The target is a 2OG-Fe(II) oxygenase from Gammaproteobacteria: MLLLQSMWPLPFDVYVLRFRTGSEIAPHTDPVSIGRHFRCNVVIWRAQEGGEFVCAAPIFASRRIKLFRPDACEHSVTRVVRGTRYVLSIGWVRRSDSLSARRPRSS

The starting binder is an antibody Fv: VH: EVKLQESGGGLVQPGGSLKLSCATSGFDFDDYHMYWVRQTPEKRLEWVAYINLFGDQKYYPDTVKGRFTISRDNAKNTLYLQMSRLKSEDTAMYYCARGPGFPKDIYWGQGTTVTVSS VL: DIVLTQSPSSLSASLGDTITITCHASQNVYSFLSWYQQKPGNIPKLLIYKADKLQTGVPSRFSGSGSGTGFTLTISSLQPEDIATYYCQQLIMSKVTFGGGTKLEIK

A model of the two together, with the target as the first chain:
């Protein structure tokens, strides 16, 4: 259900995803070989029923915005029972610096 | 070695205030969500505060909302709980807890005791 | 909030017995349910995560099952060191709740 994807050489990916009635994503993780995978999902249009994002511990969550680690947190989208869900999804990978024996990160 | 050390507990009268601290070491503090969890004298476990790794999203159960404030200082690797308008029902062992990160589990501190009584 | 109802609240059993403890969630928690053991004077110790995954270093006589709203912890071949209070715990969207606990005593 991919409608749009950014291409190299951009430092991030961008998807617009459509979830029609009956669509779901089973619980899963998206591991990366090196670094940390971050993803921000913005719900453009909510389904009338179903189509809810589920994750044990997202970094940030509001009604329409979910920021999380797909590589560390099992996540899913429940079945869309009525309506259609559109999501803008922006992902990036932060690499670990091999010289980063160093100061604690700030947030 | 991961270490979570709570401090600041004690005896306080109803209506009083306390600020708990949790000094952390042995892990990258700013990569983790943090929690405060309490255990009552009846041995019930209750979550009382959550803060995300950036410190910009916080959650509380209704029992403490408006009275307790969680905060973090990532430069000092320290988590805090400001407790105000304390009630006898707030008497408990208070644990600092590192939220599930990479890959999964909550990690518990050793606890600090708060007693609210006349 | 999601309420976890644990049964029984206390249990007395003999060494070598197999016992079960149940946890019912007021809403679907999928598989995001953990079981903890707390011995007197100690902090809670993780036994089972994601409903049925055994934590490293936990004896295989502990097992978990269930999904959705109904979950079971089973302890087979009870040992003297299993005297403890057992809690279920859920974590979804960064919100944590605990069951009321089950105190296990050996006759």
């Amino acid at each position: 259900m991919l409608l749009l994807q950014s291409m190299w050489p951009l430092p991030f990916d961008v998807y617009v995803l459509r979830f029609r009635t009956g669509s779901e994503i089973a619980p899963h993780t998206d591991p990366v070989s090196i670094g940390r995978h971050f993803r921000c999902n913005v719900v453009i249009w909510r389904a009338q029923e179903g189509g809810e994002f589920v994750c044990a511990a997202p970094i940030f969550a509001s009604r329409r915005i979910k920021l999380f680690r797909p590589d560390a947190c099992e996540h899913s989208v429940t079945r869309v029972v009525r309506g259609t869900r559109y999501v803008l999804s922006i992902g990036w990978v932060r690499r670990s610096d091999s010289l980063s024996a160093r100061r604690p990160r700030s947030s | 070695e991961v270490k979570l050390q709570e401090s600041g507990g004690g005896l306080v009268q109803p209506g009083g205030s306390l600020k708990l601290s949790c000094a952390t070491s042995g892990f990258d503090f700013d990569d983790y969500h943090m929690y405060w969890v309490r255990q009552t004298p009846e041995k019930r476990l209750e979550w009382v505060a959550y803060i995300n790794l950036f410190g910009d999203q916080k959650y509380y159960p209704d029992t403490v909302k408006g009275r307790f404030t969680i905060s973090r200082d990532n430069a000092k690797n320290t988590l805090y709980l400001q407790m105000s308008r304390l009630k006898s029902e707030d008497t408990a062992m208070y644990y600092c807890a590192r939220g599930p990160g990479f890959p999964k589990d909550i990690y518990w501190g050793q606890g600090t005791t708060v007693t609210v009584s006349s | 909030d999601i309420v976890l109802t644990q049964s029984p609240s206390s249990l007395s059993a003999s060494l070598g017995d197999t016992i079960t403890i149940t946890c019912h969630a007021s809403q679907n928690v999928y598989s995001f349910l953990s079981w903890y053991q707390q011995k007197p004077g100690n902090i809670p110790k993780l036994l089972i995560y994601k409903a049925d995954k055994l934590q490293t270093g936990v004896p295989s006589r502990f097992s978990g099952s269930g999904s959705g709203t109904g979950f079971t912890l089973t302890i087979s071949s009870l040992q003297p060191e299993d005297i403890a209070t057992y809690y279920c715990q859920q974590l979804i969207m960064s919100k944590v709740t605990f069951g009321g606990g089950t105190k296990l005593e050996i006759k």

Binder residues carry the prefix VH or VL and are numbered sequentially along each chain; residues without a prefix belong to the target. All structures and effects described here are predicted rather than measured, and real binding may differ.

The site centers on a largely nonpolar loop, Cys55 to Pro58, flanked by the strand residues Val54 and Ile59 to Ala61. VL Met93 and VL Ser94 hydrogen-bond to the loop's backbone. VH His33, VH Leu53 and VH Phe54 gather around Ile59, while VH Asp31 forms a salt bridge with Arg36. Each mutant is compared with its parent, the best design up to that point.

Binding with VH Phe54His and VH Gln57Met is predicted to worsen. In the parent, the phenylalanine rests on Ile59, and the glutamine lies against Phe60 and Ala61, hydrogen-bonding to the latter's backbone. Histidine is more polar and methionine lacks the amide, so either could be responsible, but the mutant cannot be placed reliably on the target.

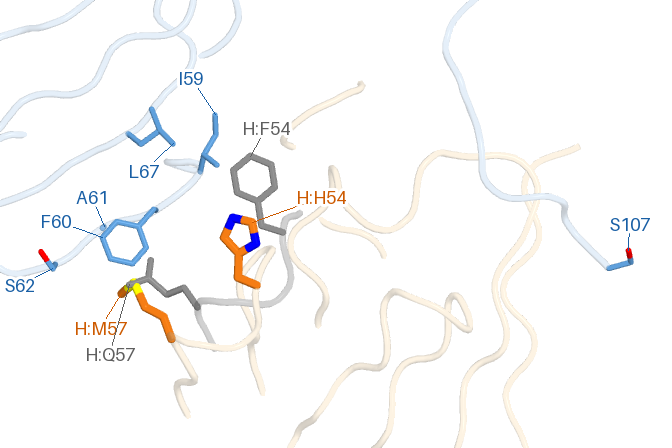
VH Gln57Met and VH Phe54His near Ile59, Phe60 and Ala61, with old side chains in gray, new ones in orange and target residues in blue. Throughout, dashed lines are the polar contacts of just the one model drawn; the discussion ignores those that don't recur across predictions.

In our computational screen, VH Phe54Gly, VH Asp56Tyr, VL Tyr30His and VL Ser94Glu together are predicted to weaken binding. No dependable structure emerges. Glycine removes a ring that covers Ile59, and histidine may replace tyrosine poorly against Val54 and Thr78, although the cost cannot be assigned to one mutation.

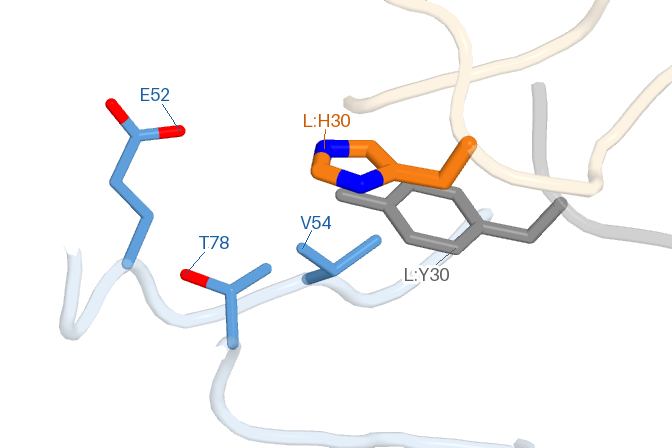
VL Tyr30His with Glu52, Val54 and Thr78.

With VH Tyr59Ser, VL Leu91Ser, VL Ile92Val and VL Ser94Leu, predicted affinity falls. The parent's VL Leu91 covers Ala56 and Ala57, and VL Ser94 bonds to the backbone of Ala56 and Pro58. Shrinking one while enlarging the other may spoil the fit, though the new geometry is uncertain.

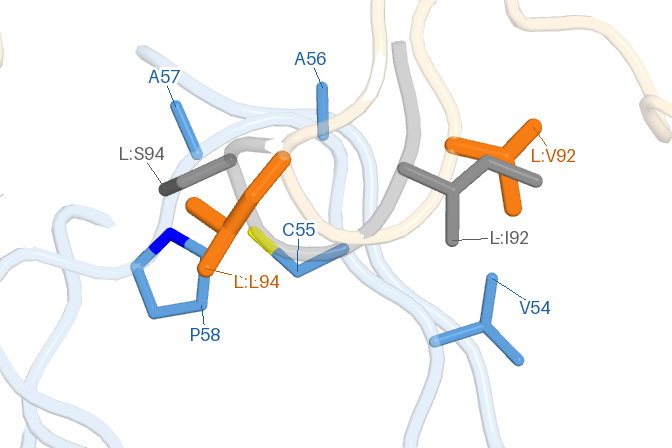
VL Ser94Leu and VL Ile92Val beside the stretch from Val54 to Pro58.

It would seem that VH Gly101Tyr leaves computed affinity higher. Glycine only grazes Ala72, whereas tyrosine lies against both Ala72 and Arg69. The ring probably helps by covering surface that was out of reach, and this mutant becomes the parent.

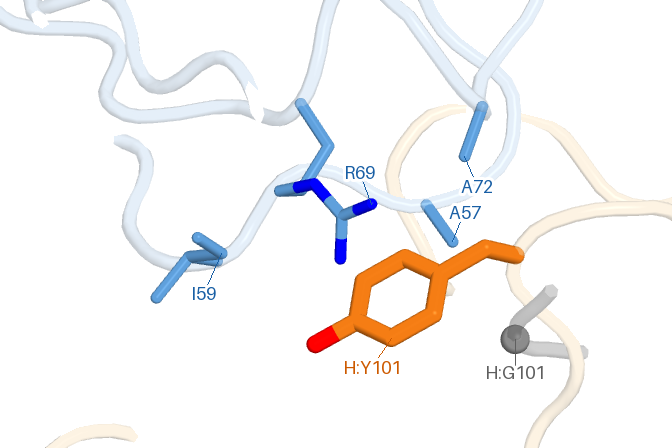
VH Gly101Tyr with Ala57, Ile59, Arg69 and Ala72.

Swap in VH Asp28Thr, VH Tyr101Gly, VH Ile106Thr and VL Met93Gln, and the Fv is expected to bind far more weakly. The newly gained ring is gone, and a polar amide replaces a methionine nestled among Phe53, Val54, Cys55, Pro58 and Lys66. Both losses may count, but there is no trustworthy model of the complex to show it.

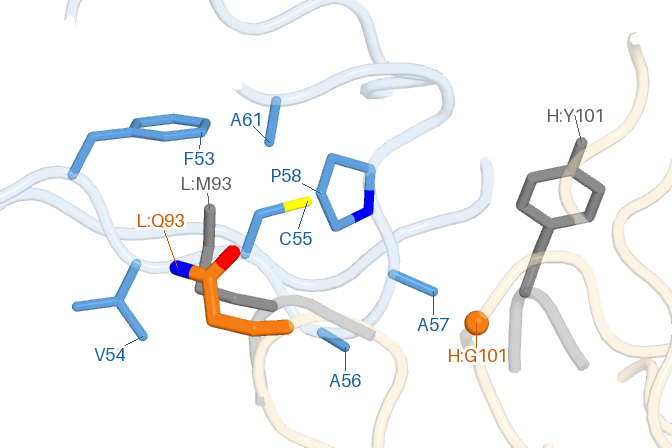
VL Met93Gln and VH Tyr101Gly with the segment from Phe53 to Pro58.

Predicted binding with VL Tyr30Phe, VL Phe32Ile, VL Met93Glu and VL Ser94Asn improves. The glutamate gives up much of methionine's packing but keeps its backbone hydrogen bonds and forms a salt bridge with Lys66. The asparagine preserves serine's bonds and adds contact with Ala57. VL Phe30 still covers Val54 and Thr78, while VL Ile32 makes less contact than the ring it replaces. The charge pair is a plausible, though unisolated, source of the gain. All four mutations are carried forward.

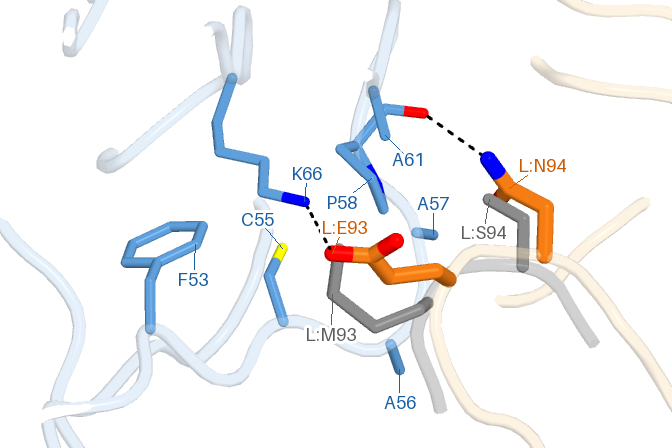
VL Met93Glu and VL Ser94Asn with Cys55 to Pro58 and Lys66.

VH Asn52Ile with VH Tyr101Phe is predicted to leave binding about the same. Isoleucine trades a hydrogen bond to the Ile59 backbone for packing on that residue, and phenylalanine still meets Ala72, suggesting that the hydroxyl is dispensable here. Elsewhere, VH Asp31 pairs with Arg69 and VH Phe54 reaches Phe38, but VH Gln57 loses its Phe60 contact and its bond to Ala61. These changes may cancel, and the parent is retained.

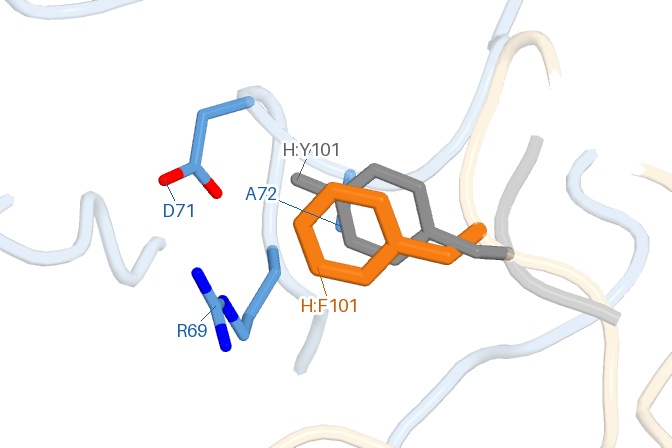
VH Tyr101Phe with Arg69, Asp71 and Ala72.

With VL Leu91Trp, modelled affinity falls. Tryptophan touches Ala57 as well as Ala56, but VH His33 loses its packing on Ala57 and VL Glu93 its backbone bond to Cys55. The bulky indole appears to gain contact at its neighbors' expense.

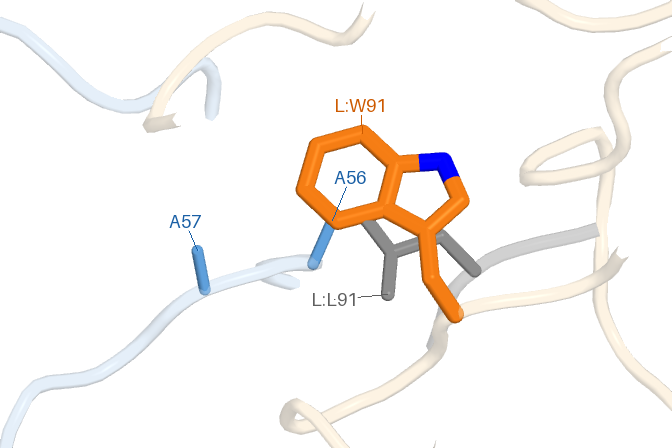
VL Leu91Trp beside Ala56 and Ala57.

It would seem that VH Tyr50His, VH Leu53Arg, VL Glu93Tyr and VL Asn94Tyr leave predicted affinity much lower. The set removes the acidic partner of Lys66, puts a charge where leucine met Ile59, and brings large rings to the closely bonded loop. Any of these could do harm, and the binding arrangement is left unresolved.

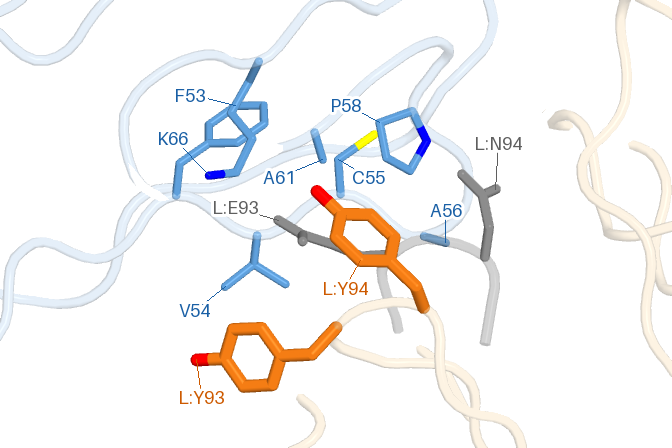
VL Glu93Tyr and VL Asn94Tyr with Cys55, Ala56, Pro58 and Lys66.

Swap in VH Asn52Ser and the Fv ends up a weaker binder in the prediction. Serine loses the hydrogen bond to Ile59 and scarcely reaches that residue, and VH Phe54 slips off it too. Unlike the isoleucine tried earlier, serine seems too small to offer packing in exchange.

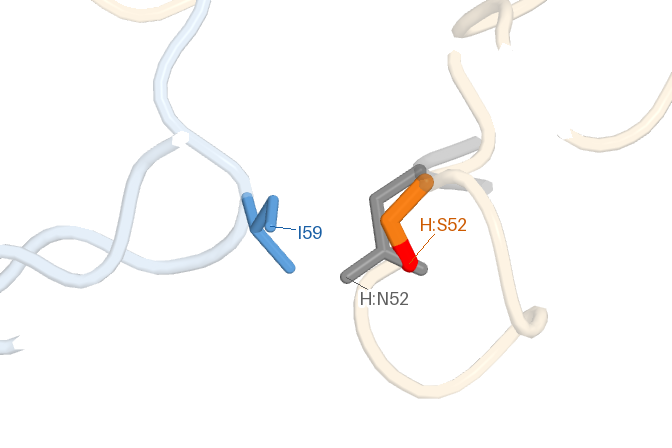
VH Asn52Ser beside Ile59.

Binding with VH His33Phe, VH Pro100Phe, VL Leu33Phe and VL Leu91Tyr is computed to improve. VH Phe33 forgoes histidine's hydrogen bonds and spreads across Ala57, Pro58 and Ile59, a nonpolar patch that should suit it. VL Tyr91 stays on Ala56, apparently better accommodated than tryptophan. VH Phe100 only brushes Ala57, and VL Phe33 makes no lasting contact. Meanwhile VH Gln57 gains packing on Ala61 and VH Tyr101 on Ile59, although VH Asp28 loses a salt bridge with Arg36. The four mutations share the credit and pass into the parent.

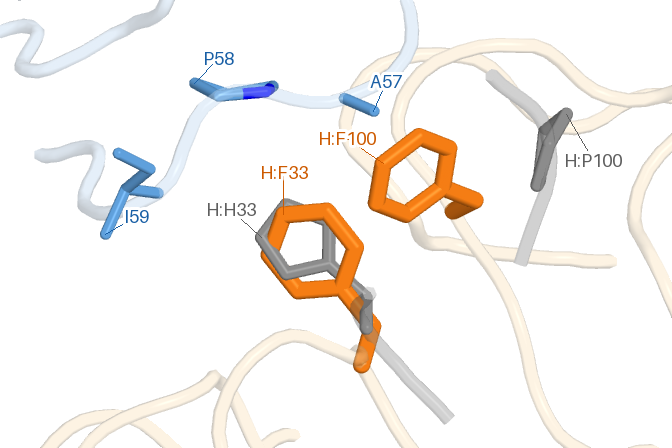
VH His33Phe and VH Pro100Phe with Ala57, Pro58 and Ile59.

In our screen, VH Asp28Lys is predicted to leave binding essentially unchanged. Aspartate leans on Arg102, whereas lysine merely skims Asp97. Tolerance of a charge reversal suggests that this position contributes little.

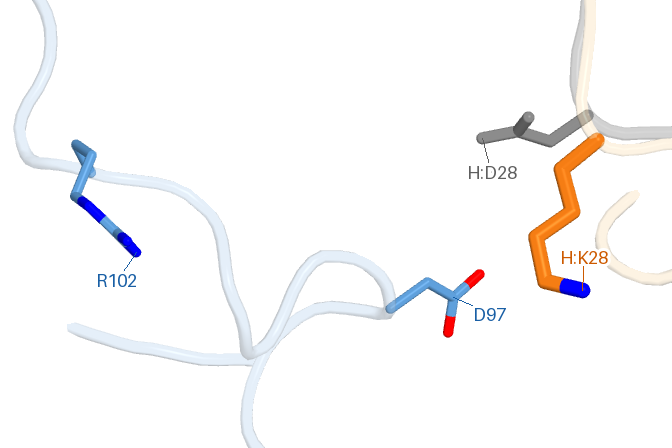
VH Asp28Lys with Asp97 and Arg102.

With VH Tyr101Gly, expected affinity falls. Packing against Ile59, Arg69 and Ala72 gives way to a faint touch on Ala57. VH Phe102 moves onto Ala57 and Ala72 but evidently does not compensate. Adding the tyrosine alone and removing it alone thus both point to its value.

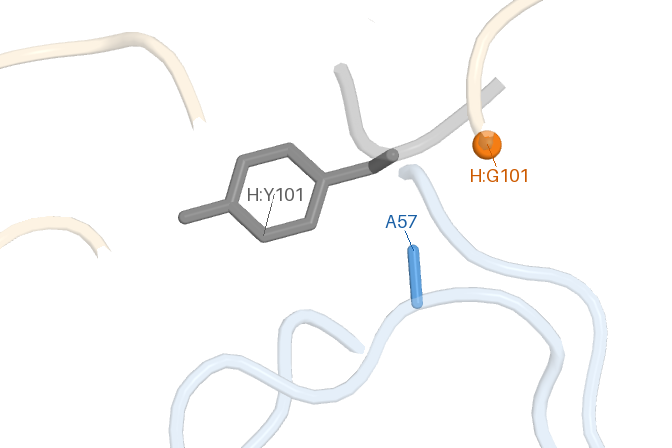
VH Tyr101Gly near Ala57, with the parent superimposed on the mutant's pose.

It would seem that VH Phe33Val, VH Leu53Ile, VH Gln57Met and VH Tyr101Val leave computed affinity far lower. Short, branched valines replace rings that meet Ile59, the leucine on that residue changes shape, and the amide beside Ala61 disappears. Poorer coverage of Ile59 is a reasonable inference, though the mutant yields no credible complex.

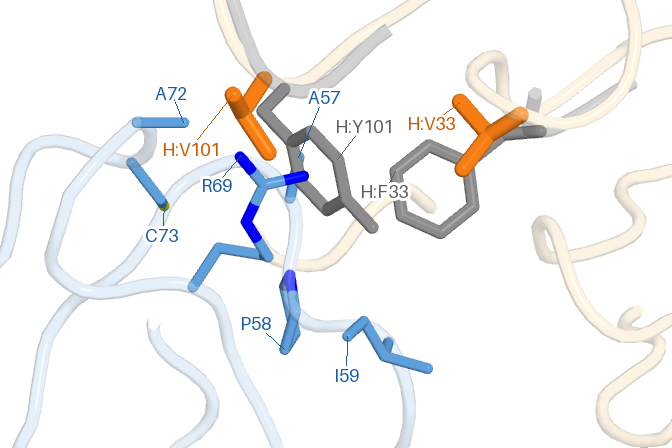
VH Tyr101Val and VH Phe33Val with Ala57 to Ile59, Arg69, Ala72 and Cys73.

Swap in VH Phe29Tyr, VH Asp31Asn, VH Phe33Ile and VL Glu93Ile, and the prediction is a much weaker binder. In the parent, VH Asp31 pairs with Arg36 and Arg102, and VL Glu93 with Lys66. The new contacts are uncertain, but neutral replacements cannot form these salt bridges, and the ring over Pro58 is lost as well.

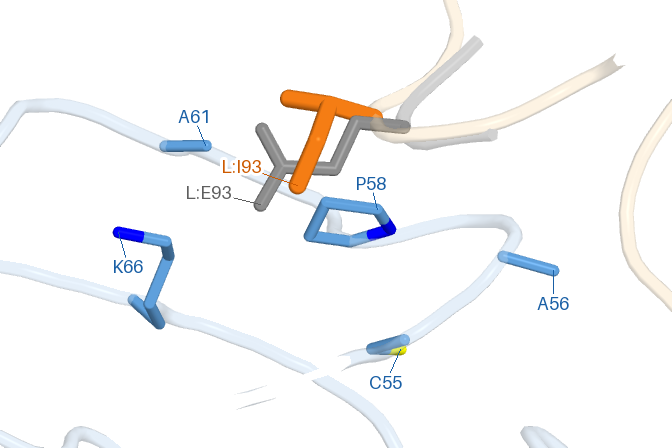
VL Glu93Ile with Cys55, Ala56, Pro58 and Lys66.

Binding with VH Phe33Met, VH Gln57Val, VH Phe100Met and VL Glu93Asp is predicted to worsen sharply. Aspartate keeps the charge but may fall short of Lys66, methionine lacks a flat face for Ala57 to Ile59, and valine has no amide for Ala61. Without a reliable structure, these remain conjectures.

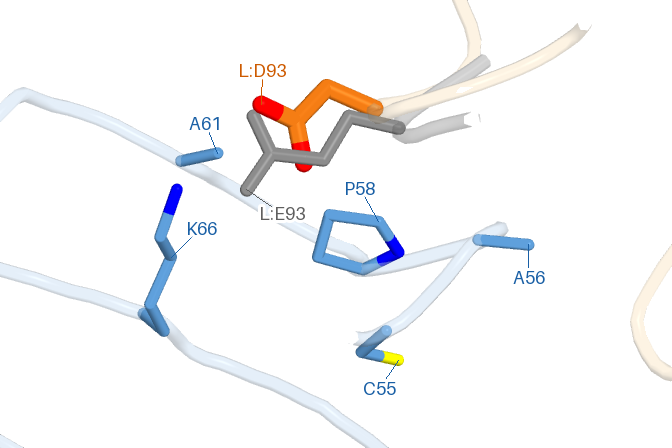
VL Glu93Asp with Cys55, Ala56, Pro58 and Lys66.

In our screen, VH Phe102Asp with VL Ile92Leu is predicted to strengthen binding. The phenylalanine has no persistent contact in the parent, and the aspartate only grazes Ala72. Leucine, like isoleucine, lightly touches Val54 to Ala56, while VL Glu93 loses its backbone bond to Cys55. The contacts do not explain the gain. Both mutations are kept.

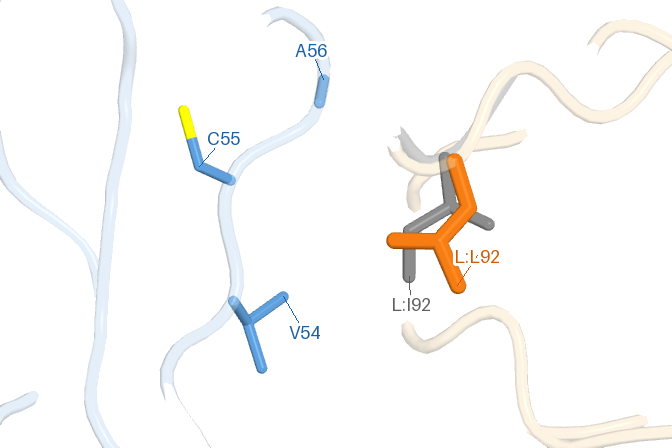
VL Ile92Leu beside Val54, Cys55 and Ala56.

This mutant is the best design overall, with a confidently modelled interface and far better predicted binding than the starting Fv: VH: EVKLQESGGGLVQPGGSLKLSCATSGFDFDDYFMYWVRQTPEKRLEWVAYINLFGDQKYYPDTVKGRFTISRDNAKNTLYLQMSRLKSEDTAMYYCARGFYDPKDIYWGQGTTVTVSS VL: DIVLTQSPSSLSASLGDTITITCHASQNVFSIFSWYQQKPGNIPKLLIYKADKLQTGVPSRFSGSGSGTGFTLTISSLQPEDIATYYCQQYLENKVTFGGGTKLEIK

Its VH carries His33Phe, Pro100Phe, Gly101Tyr and Phe102Asp. Its VL carries Tyr30Phe, Phe32Ile, Leu33Phe, Leu91Tyr, Ile92Leu, Met93Glu and Ser94Asn.

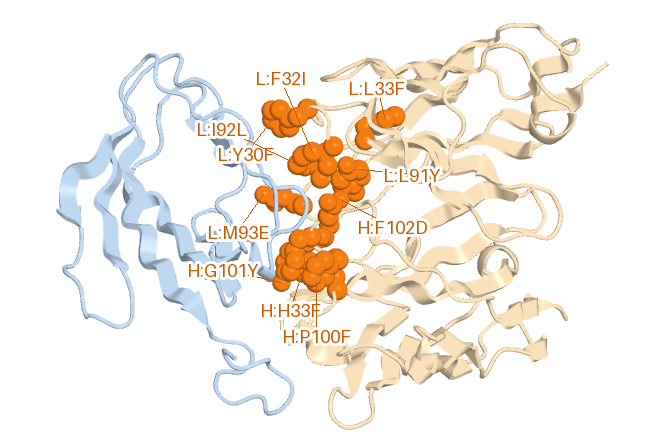
The final complex, with the target in pale blue, the binder in pale orange and side chains that differ from the start as orange spheres.

The predictions favor a binder that surrounds Ile59 with nonpolar side chains, here VH Phe33, VH Leu53 and VH Phe54. The clearest single preference is for an aromatic ring at VH position 101, where tyrosine spans Ile59, Arg69, Ala72 and Cys73. VL Phe30 extends the cover to Val54 and Thr78, and VL Ile32 and VL Tyr91 to Ala56.

Around this packing, the favored design offers hydrogen bonds to the target's backbone from VH Asn52, VH Gln57, VL Glu93 and VL Asn94. It also places acids opposite basic residues, VH Asp31 at Arg36 and VL Glu93 at Lys66, although most of these preferences rest on mutations made in groups. The predictions argue most directly against glycine at VH position 101, serine at VH position 52 and tryptophan at VL position 91, and more broadly against combinations that strip the rings from Ile59 or remove the salt bridges.